# Reading an Antibody Interface on Archaeal Rpo11

## The starting design and how it sits

The target is Rpo11, a subunit of the archaeal DNA-directed RNA polymerase; the sequence shown may be one domain of it. The binder is an antibody Fv, one heavy-chain and one light-chain variable domain, numbered sequentially along each chain. Every structure and binding effect described here is a computed prediction, not a measurement.

Target sequence: MKVKVVENKTNELKVELDDSTICEALRKELWEDKALVQASYSRKHPIENPILLIQTEGKSAKKALQDAVARLEKKNDEFAKALKAAVK

Starting design: VH: QVQLQQPGAELVKPGASVKLSCKASGYTFEDHLMNWVKQRPGQGLEWIGNIDPFDGGTNYNEKFKRKATLTVDTSSSTAYMQLSSLTSDDSAVYYCVRDGGLRDPGIYWGQGTLVTVSA VL: DIVMTQAAPSVSVTPGESVSISCRSSKSLLLNDGDSKLYWFLQRPGQSPQLLIYRGTHRLSGVPDRFSGSGSGTAFTLRISRVEAEDVGVYYCLQMYELPHTFGAGTKLELK

This is the structural model for those sequences.
């Protein structure tokens, strides 16, 4: 997984990701944050990596992204535990 | 409830430095930027800068870049502003001000610290 | 830097009447969602400022409905109807559209 920061302003962050699935998961999770103004992604060209745009108010865009990552990690851990119990 | 606690006054000598504190409570400290604002007696308001409590990242008004240094201590939910090389022009009330969010739009001000610079 | 202009340094009003306070910005404060990054504060004598209106037109919960904000982009108005003694103080506009954040010079409300 490669992450490239394209723009890093306090309330506006643009990151290029080399995985569209993770990009969509992050976009979706970001919308759970009360501070989120915008989360979307686009490609400059169809074969290029998506660029995730994050805009926030109050909380910084970096914090919102880190919080989204933390929530996804927790969901993954919860799934792993549930799967282990279910297959016993 | 959101509260920003500041000491009421600081008396300091010219040429010295002072470190002003702002203790936050009633919200998640790392979820909101903290701003600092100067008000000279009988005059308007000037934005000094802000700090992101998440990583300590700062933005300064160019006018204050060599005067003010912003820091945070997240373990105590406290923001600090150090003012250096004090002169009579630095005598003012200094406020900490929490940013509002999209769905938490309140902007909350501390009570202010009156800094008096006198020989 | 965005210059915020409150042309009137003071206004006088008879209690119970209405008053409007103007604020202009040197650059549009308009956001994509139609709100403007413009805020109105009241500083009563001896107190710290308090927020009245956020994002141009939205009244903060707990602020009396006789306060209203209007305007968009570069021109903004705070209207106070049925002015009361507790409304005396200095009114500031603030832009948070870009850094550095900047205040208007303030408009002092006085009773006749």
């Amino acid at each position: 997984m490669k992450v490239k920061v394209v723009e890093n302003k306090t309330n506006e962050l643009k990151v290029e990701l080399d995985d569209s699935t993770i990009c969509e998961a992050l976009r979706k999770e970001l919308w759970e944050d009360k501070a989120l103004v915008q989360a979307s992604y686009s490609r400059k060209h169809p074969i290029e990596n998506p660029i995730l745009l994050i805009q926030t108010e109050g909380k910084s865009a970096k914090k919102a992204l880190q919080d989204a990552v933390a929530r996804l990690e927790k969901k993954n851990d919860e799934f792993a535990k549930a799967l282990k119990a279910a297959v016993k | 409830q959101v509260q920003l606690q500041q000491p009421g006054a600081e008396l300091v000598k010219p040429g010295a430095s002072v470190k002003l504190s702002c203790k936050a409570s009633g919200y998640t400290f790392e979820d909101h930027l903290m701003n600092w604002v100067k008000q000279r007696p009988g005059q308007g308001l000037e934005w000094i800068g802000n700090i992101d409590p998440f990583d300590g990242g700062t933005n300064y008004n160019e006018k204050f870049k060599r005067k003010a240094t912003l820091t945070v201590d997240t373990s105590s939910s406290t923001a600090y502003m150090q003012l250096s090389s004090l002169t009579s022009d630095d005598s003012a009330v200094y406020y900490c001000v929490r940013d509002g969010g999209l769905r938490d739009p309140g902007i909350y001000w501390g009570q202010g610290t009156l800094v008096t610079v006198s020989a | 830097d965005i210059v915020m202009t409150q042309a009137a340094p003071s206004v006088s009003v008879t209690p119970g009447e209405s008053v409007s306070i103007s604020c202009r910005s040197s650059k549009s404060l308009l956001l994509n969602d139609g709100d403007s990054k413009l805020y109105w504060f009241l500083q009563r004598p001896g107190q710290s400022p308090q927020l009245l209106i956020y994002r141009g037109t939205h009244r903060l919960s707990g602020v009396p409905d006789r306060f209203s904000g209007s305007g968009s982009g570069t021109a903004f108005t705070l209207r106070i109807s049925r002015v009361e003694a507790e409304d005396v103080g200095v009114y500031y506009c603030l832009q948070m559209y870009e850094l550095p954040h900047t205040f208007g010079a303030g408009t002092k409300l006085e009773l006749k």

In the starting model, the heavy chain supplies most of the contacts. In CDR-H1, heavy-chain Asp31 forms salt bridges with target Lys59 and Lys63 but sits close to like-charged target Asp67, while heavy-chain Leu33 packs against target Thr10. In CDR-H2, heavy-chain Asp52 and Asp55 pair with target Lys62, and heavy-chain Phe54 covers target Lys62, Lys63 and Gln66. In CDR-H3, heavy-chain Leu102 meets target Val37 and heavy-chain Arg103 lies against target Lys34. Light-chain Lys37 and Arg55 both reach target Glu57.

Each step below tries its replacements on the running best.

## Step 1: heavy-chain N59S and G100N

Q: Heavy-chain Asn59, in CDR-H2, hydrogen-bonds target Thr10. Heavy-chain Gly100, in CDR-H3, makes a backbone-to-backbone hydrogen bond with target Gly58. Do N59S and G100N together favour or disfavour predicted binding?

A: They disfavour it, by a large predicted margin, and the running best is unchanged. The model gives no trustworthy placement, so the new contacts can't be read. One inference is that a side chain at position 100 crowds a spot where glycine fits, but the pair doesn't show which replacement does the harm.

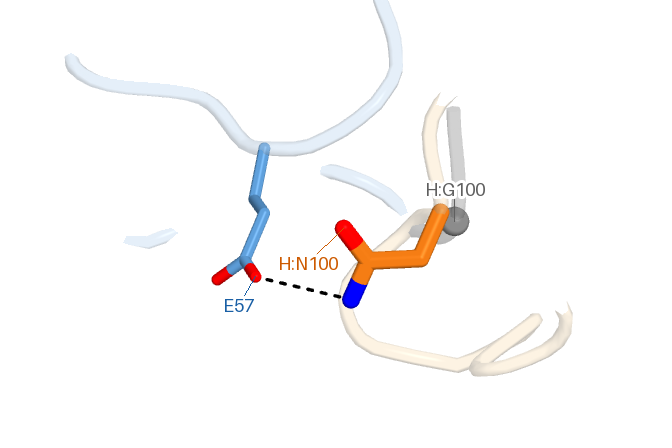
Close-up of heavy-chain G100N, with the old side chain in grey, the new one in orange and target Glu57 in blue. Dashes in these pictures mark polar contacts in a single prediction; the text counts only contacts that most of the models share.

## Step 2: heavy-chain L102D

Q: Heavy-chain Leu102, in CDR-H3, packs against target Val37. Briefly: L102D and predicted binding?

A: Impairs it, severely. The running best stays, and the variant has no reliable pose to inspect. The likely reason is polarity: a charged aspartate is a poor partner for nonpolar Val37.

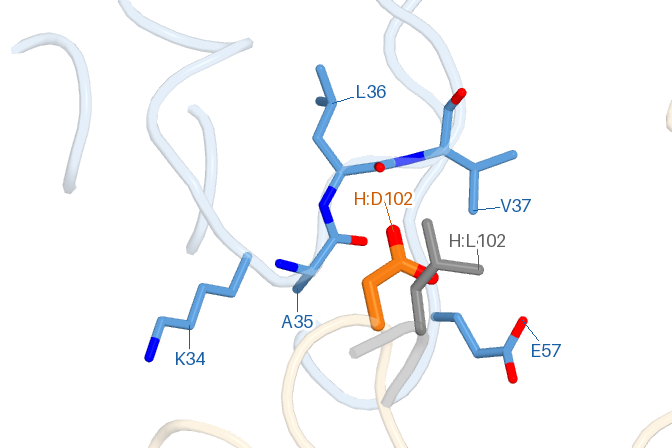
Close-up of heavy-chain L102D, laid onto the earlier design's pose, with target Lys34, Ala35, Leu36, Val37 and Glu57.

## Step 3: heavy-chain F54Y and D99S

Q: Heavy-chain Phe54, in CDR-H2, covers target Lys62, Lys63 and Gln66. Heavy-chain Asp99, in CDR-H3, only grazes target Gly58. Do F54Y and D99S together weaken or strengthen predicted binding?

A: They weaken it, by a large margin, and the running best stands. Without a dependable pose, the contacts offer no explanation, and the pair leaves open which replacement matters.

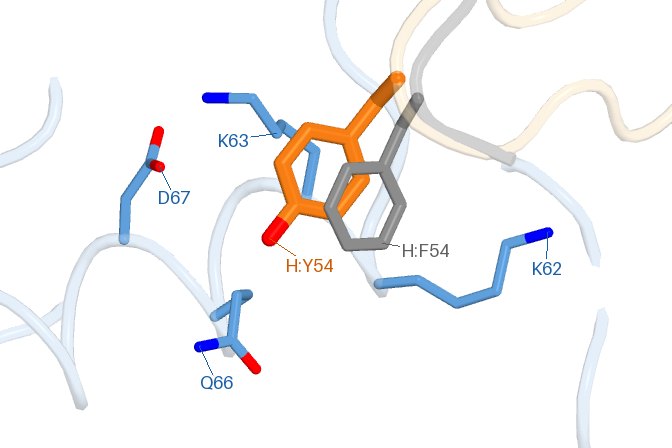
Close-up of heavy-chain F54Y, laid onto the earlier design's pose, with target Lys62, Lys63, Gln66 and Asp67.

## Step 4: heavy-chain L33F and light-chain R55T

Q: Heavy-chain Leu33, in CDR-H1, packs on target Thr10 and shares a backbone-to-backbone hydrogen bond with target Gly58. Light-chain Arg55, in CDR-L2, forms a salt bridge with target Glu57. Do L33F and R55T together favour or disfavour predicted binding?

A: They disfavour it strongly, and the running best is kept. The new pose is too uncertain to read. Threonine carries no charge, so losing the salt bridge to Glu57 is a plausible cause, though the larger Phe33 can't be ruled out here.

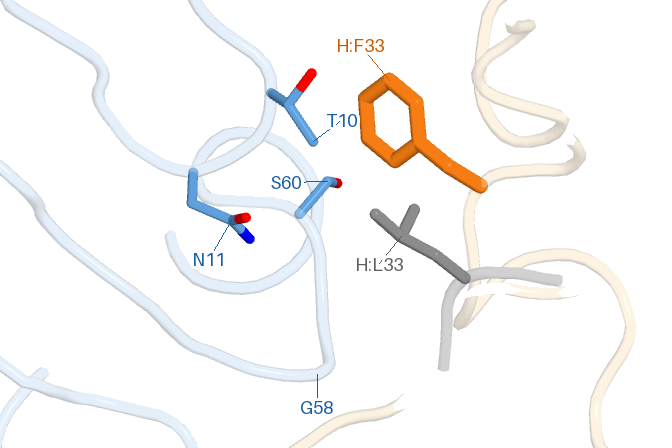
Close-up of heavy-chain L33F, with target Thr10, Asn11, Gly58 and Ser60.

## Step 5: heavy-chain D55R and light-chain Y39K

Q: Heavy-chain Asp55, in CDR-H2, forms a salt bridge with target Lys62. Light-chain Tyr39, in CDR-L1, makes only slight contact with target Glu57. Briefly: D55R with Y39K, and predicted binding?

A: Impairs it, again by a wide margin; the running best remains. No confident new contacts emerge. D55R probably swaps attraction for repulsion, since arginine and Lys62 are both positive, but the two replacements aren't separated.

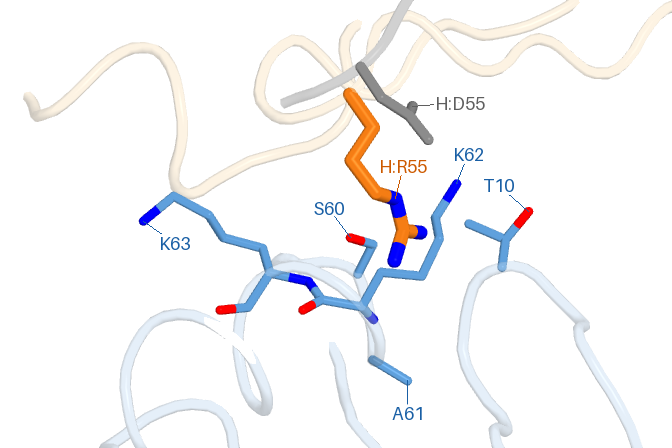
Close-up of heavy-chain D55R, laid onto the earlier design's pose, with target Thr10, Ser60, Ala61, Lys62 and Lys63.

## Step 6: heavy-chain G106N and light-chain M96K

Q: Heavy-chain Gly106, in CDR-H3, and light-chain Met96, in CDR-L3, have no steady contact with the target. Do G106N and M96K together weaken or strengthen predicted binding?

A: They strengthen it, clearly, and both carry forward in the new running best. Neither new side chain steadily touches the target. Light-chain Tyr39 does gain a hydrogen bond to target Glu57, but the contacts don't show how the replacements bring this about, or which deserves credit.

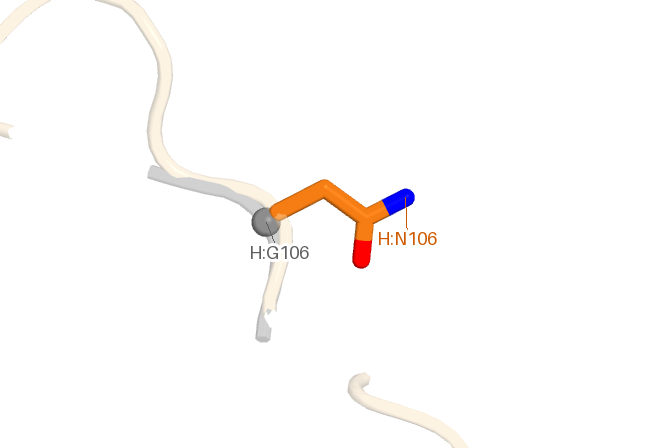
Close-up of heavy-chain G106N, where no target residue is close enough to be drawn.

## Step 7: heavy-chain F54Y

Q: Heavy-chain Phe54 still covers target Lys62, Lys63 and Gln66. Does F54Y, now alone, favour or disfavour predicted binding?

A: It does neither, so the running best keeps phenylalanine. Tyr54 packs on the same three target residues, presumably because both side chains offer an aromatic ring. This makes F54Y an unlikely sole cause of the loss in step 3, although the background has changed since then.

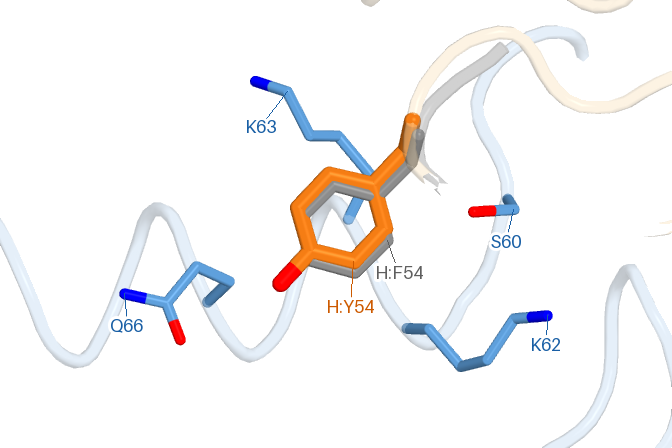
Close-up of heavy-chain F54Y, with target Ser60, Lys62, Lys63 and Gln66.

## Step 8: light-chain H101Y

Q: Light-chain His101, in CDR-L3, has no steady contact with the target. Briefly: H101Y and predicted binding?

A: No real effect, and the running best is unchanged. Tyr101 makes no steady contact either. Heavy-chain Asp52 loses its salt bridge with target Lys62, yet the prediction holds level; the contacts don't say why.

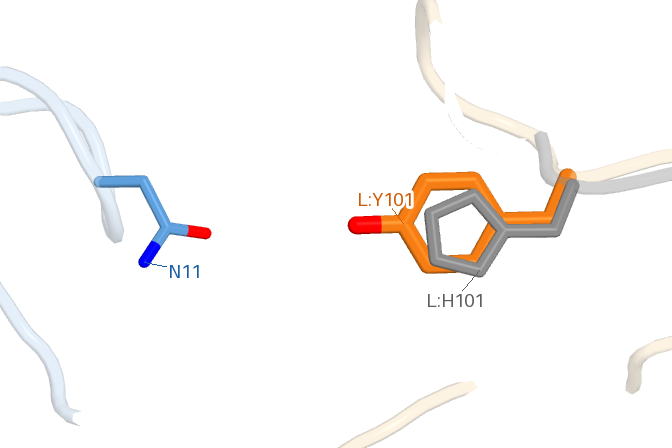
Close-up of light-chain H101Y, with target Asn11.

## Step 9: heavy-chain L33F and L102A

Q: Heavy-chain Leu33 packs on target Thr10 and keeps its backbone bond to target Gly58. Heavy-chain Leu102 now only skims target Lys34, Leu36, Val37 and Glu57. Do L33F and L102A together weaken or strengthen predicted binding?

A: Neither; it is predicted to hold steady, and the running best stays. Phe33 keeps the backbone bond and packs on target Thr10, Gly58, Lys59 and Ser60. Ala102 packs on Val37 and gains a backbone-to-backbone hydrogen bond with Lys34. Elsewhere, heavy-chain Asp52, heavy-chain Asn59 and light-chain Tyr39 lose polar contacts with target Lys62, Thr10 and Glu57. Gains and losses may roughly cancel.

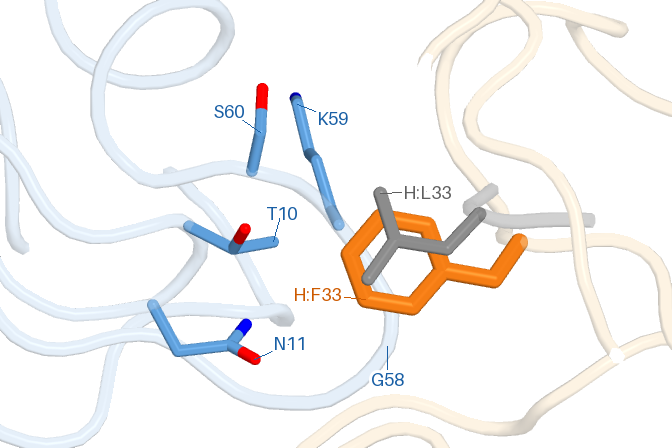
Close-up of heavy-chain L33F, with target Thr10, Asn11, Gly58, Lys59 and Ser60.

## Step 10: light-chain R55K

Q: Light-chain Arg55 forms a salt bridge with target Glu57. Does R55K, which keeps the positive charge, favour or disfavour predicted binding?

A: It disfavours it, by a large margin, and the running best retains arginine. Lys55 still forms the salt bridge, while light-chain Tyr39 loses its hydrogen bond to Glu57. That same loss comes without a penalty in step 9, so the contacts don't account for the size of this drop.

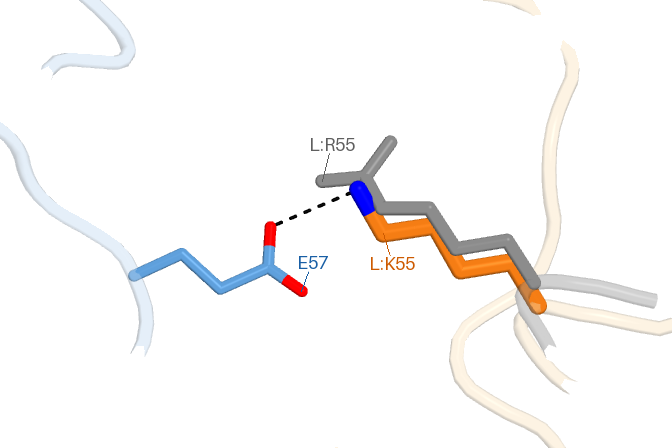
Close-up of light-chain R55K, with target Glu57.

## Step 11: heavy-chain D52N and R103Y

Q: Heavy-chain Asp52 hydrogen-bonds target Ser60 and forms a salt bridge with target Lys62. The side chain of heavy-chain Arg103 hydrogen-bonds the backbone of target Asp33 and Lys34, and also packs on Lys34. Briefly: D52N with R103Y, and predicted binding?

A: Impairs it heavily; the running best stands. No reliable pose shows what replaces these contacts. Tyrosine has fewer polar groups than arginine, so lost hydrogen bonding at position 103 is one possible reason, but the pair isn't resolved.

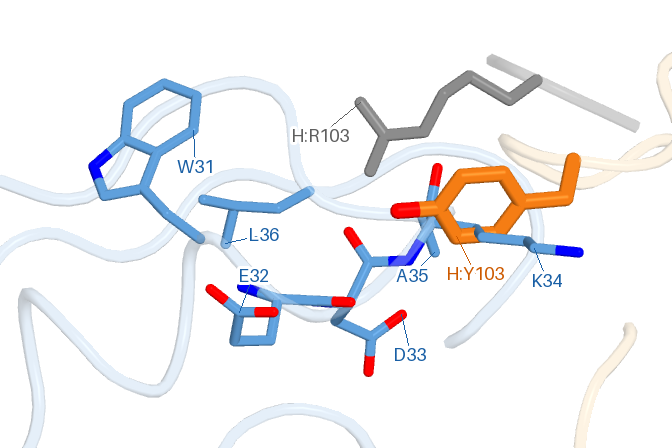
Close-up of heavy-chain R103Y, laid onto the earlier design's pose, with target Trp31, Glu32, Asp33, Lys34, Ala35 and Leu36.

## Step 12: heavy-chain E30Y and light-chain R55N

Q: Heavy-chain Glu30, in CDR-H1, has only marginal contact with target Lys63. Light-chain Arg55 holds its salt bridge with target Glu57. Do E30Y and R55N together weaken or strengthen predicted binding?

A: They weaken it greatly, and the running best is kept. The pose is again unreliable. Uncharged asparagine can't maintain the salt bridge, which may contribute, though step 10 suggests that charge is not the whole story at position 55.

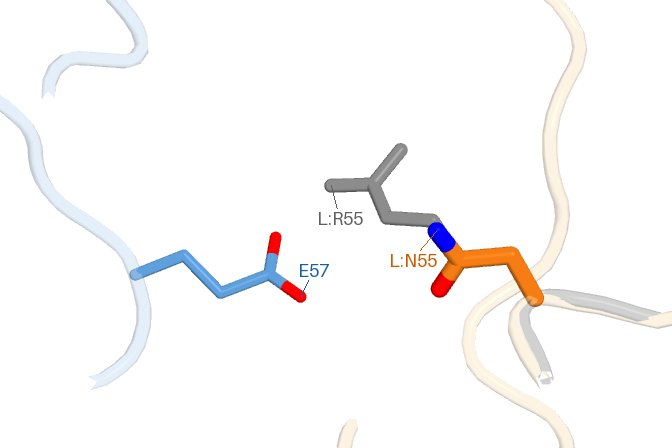
Close-up of light-chain R55N, laid onto the earlier design's pose, with target Glu57.

## Step 13: heavy-chain G101S

Q: Heavy-chain Gly101, in CDR-H3, just brushes target Glu57 and Gly58. Does G101S favour or disfavour predicted binding?

A: It favours it, clearly, and Ser101 joins the running best. The new side chain packs on target Ala35, and heavy-chain Leu33 now also packs on Gly58. Light-chain Tyr39 loses its hydrogen bond to Glu57. The likely benefit is that serine offers a small side chain where glycine has none.

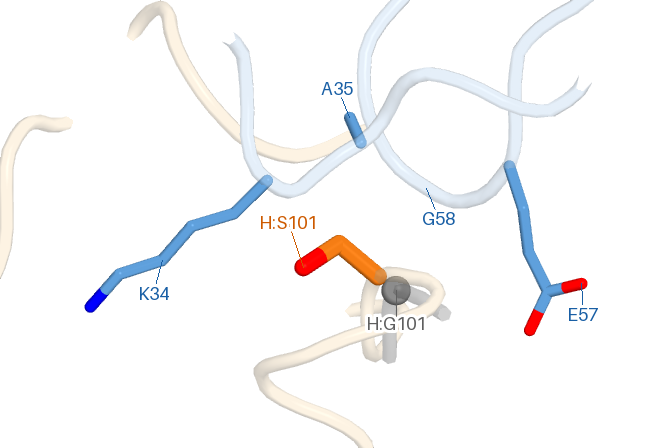
Close-up of heavy-chain G101S, with target Lys34, Ala35, Glu57 and Gly58.

## Step 14: heavy-chain D31N and S101L

Q: Heavy-chain Asp31 packs on target Lys59 and forms salt bridges with Lys59 and Lys63, with like-charged target Asp67 nearby. Heavy-chain Ser101 packs on target Ala35. Briefly: D31N with S101L, and predicted binding?

A: Improves it, clearly, and both become part of the running best. Asn31 still packs on Lys59 and hydrogen-bonds Lys63. Leu101 reaches target Lys34, Ala35, Gly58 and Lys59, and heavy-chain Leu102 gains a backbone-to-backbone hydrogen bond with Lys34. Leucine's larger nonpolar surface probably helps, but this step alone can't divide the credit.

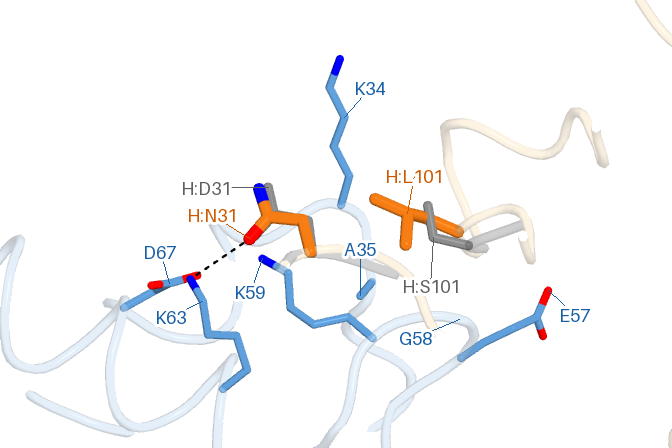
Close-up of heavy-chain D31N and S101L, with target Lys34, Ala35, Glu57, Gly58, Lys59, Lys63 and Asp67.

## Step 15: heavy-chain N31D and H32Y

Q: Heavy-chain Asn31 packs on target Lys59 and hydrogen-bonds target Lys63. Its neighbour, heavy-chain His32, barely meets target Gly58. Do N31D and H32Y together weaken or strengthen predicted binding?

A: Neither; the prediction is steady, and the running best is unchanged. Asp31 regains salt bridges with Lys59 and Lys63 but again sits near Asp67, so attraction and repulsion may offset each other. Tyr32 touches Gly58 as lightly as histidine does.

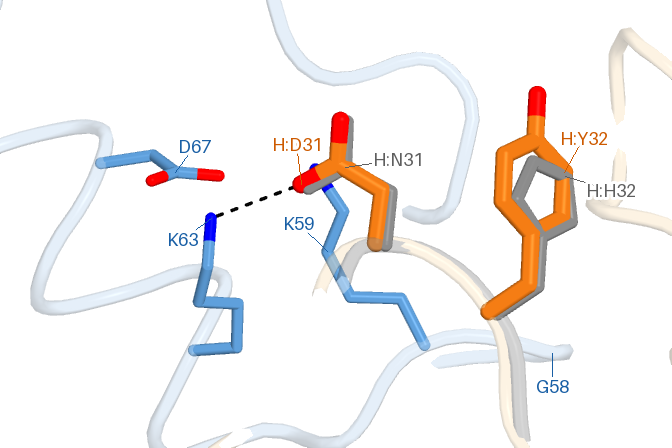
Close-up of heavy-chain N31D and H32Y, with target Gly58, Lys59, Lys63 and Asp67.

## The overall best

The design standing after step 14 is the overall best, and it is predicted to bind far better than the start. It carries heavy-chain D31N, G101L and G106N, and light-chain M96K.

Final design: VH: QVQLQQPGAELVKPGASVKLSCKASGYTFENHLMNWVKQRPGQGLEWIGNIDPFDGGTNYNEKFKRKATLTVDTSSSTAYMQLSSLTSDDSAVYYCVRDGLLRDPNIYWGQGTLVTVSA VL: DIVMTQAAPSVSVTPGESVSISCRSSKSLLLNDGDSKLYWFLQRPGQSPQLLIYRGTHRLSGVPDRFSGSGSGTAFTLRISRVEAEDVGVYYCLQKYELPHTFGAGTKLELK

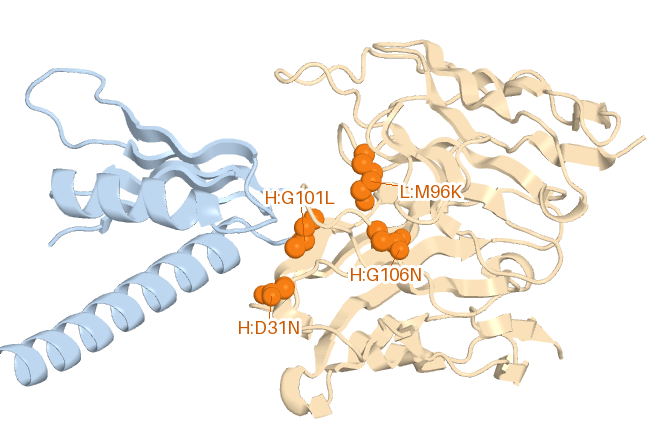
The whole final complex, with the target in pale blue, the binder in pale orange and the side chains that differ from the start as orange spheres.

## What this target wants from a binder

The predictions favour a heavy chain that fills the surface around target Lys34, Ala35 and Gly58. Position 101 is the clearest case: serine improves on glycine, and leucine comes with a further gain, though alongside D31N. Position 102 suits a nonpolar side chain near Val37; alanine is tolerated together with L33F, while aspartate is strongly disfavoured. Position 33 accepts leucine or, in that same pairing, phenylalanine.

Over target Lys62, Lys63 and Gln66, position 54 needs an aromatic ring, and phenylalanine and tyrosine serve equally. The nearby lysines suit acidic or polar partners: Asp55 keeps its salt bridge with Lys62 in the final model, and position 31 works with asparagine or, alongside H32Y, aspartate. A positive charge at position 55 is best avoided, though D55R was tried only with Y39K.

On the light chain, arginine at position 55, facing target Glu57, is the safest choice. Lysine alone is strongly disfavoured, and threonine and asparagine fail in pairs. Heavy-chain Asn59, Asp99, Gly100 and Arg103 also deserve caution, because each was changed only in a pair that fared far worse. Finally, G106N and M96K show that predicted gains can come from positions without steady target contact, for reasons the contacts leave open.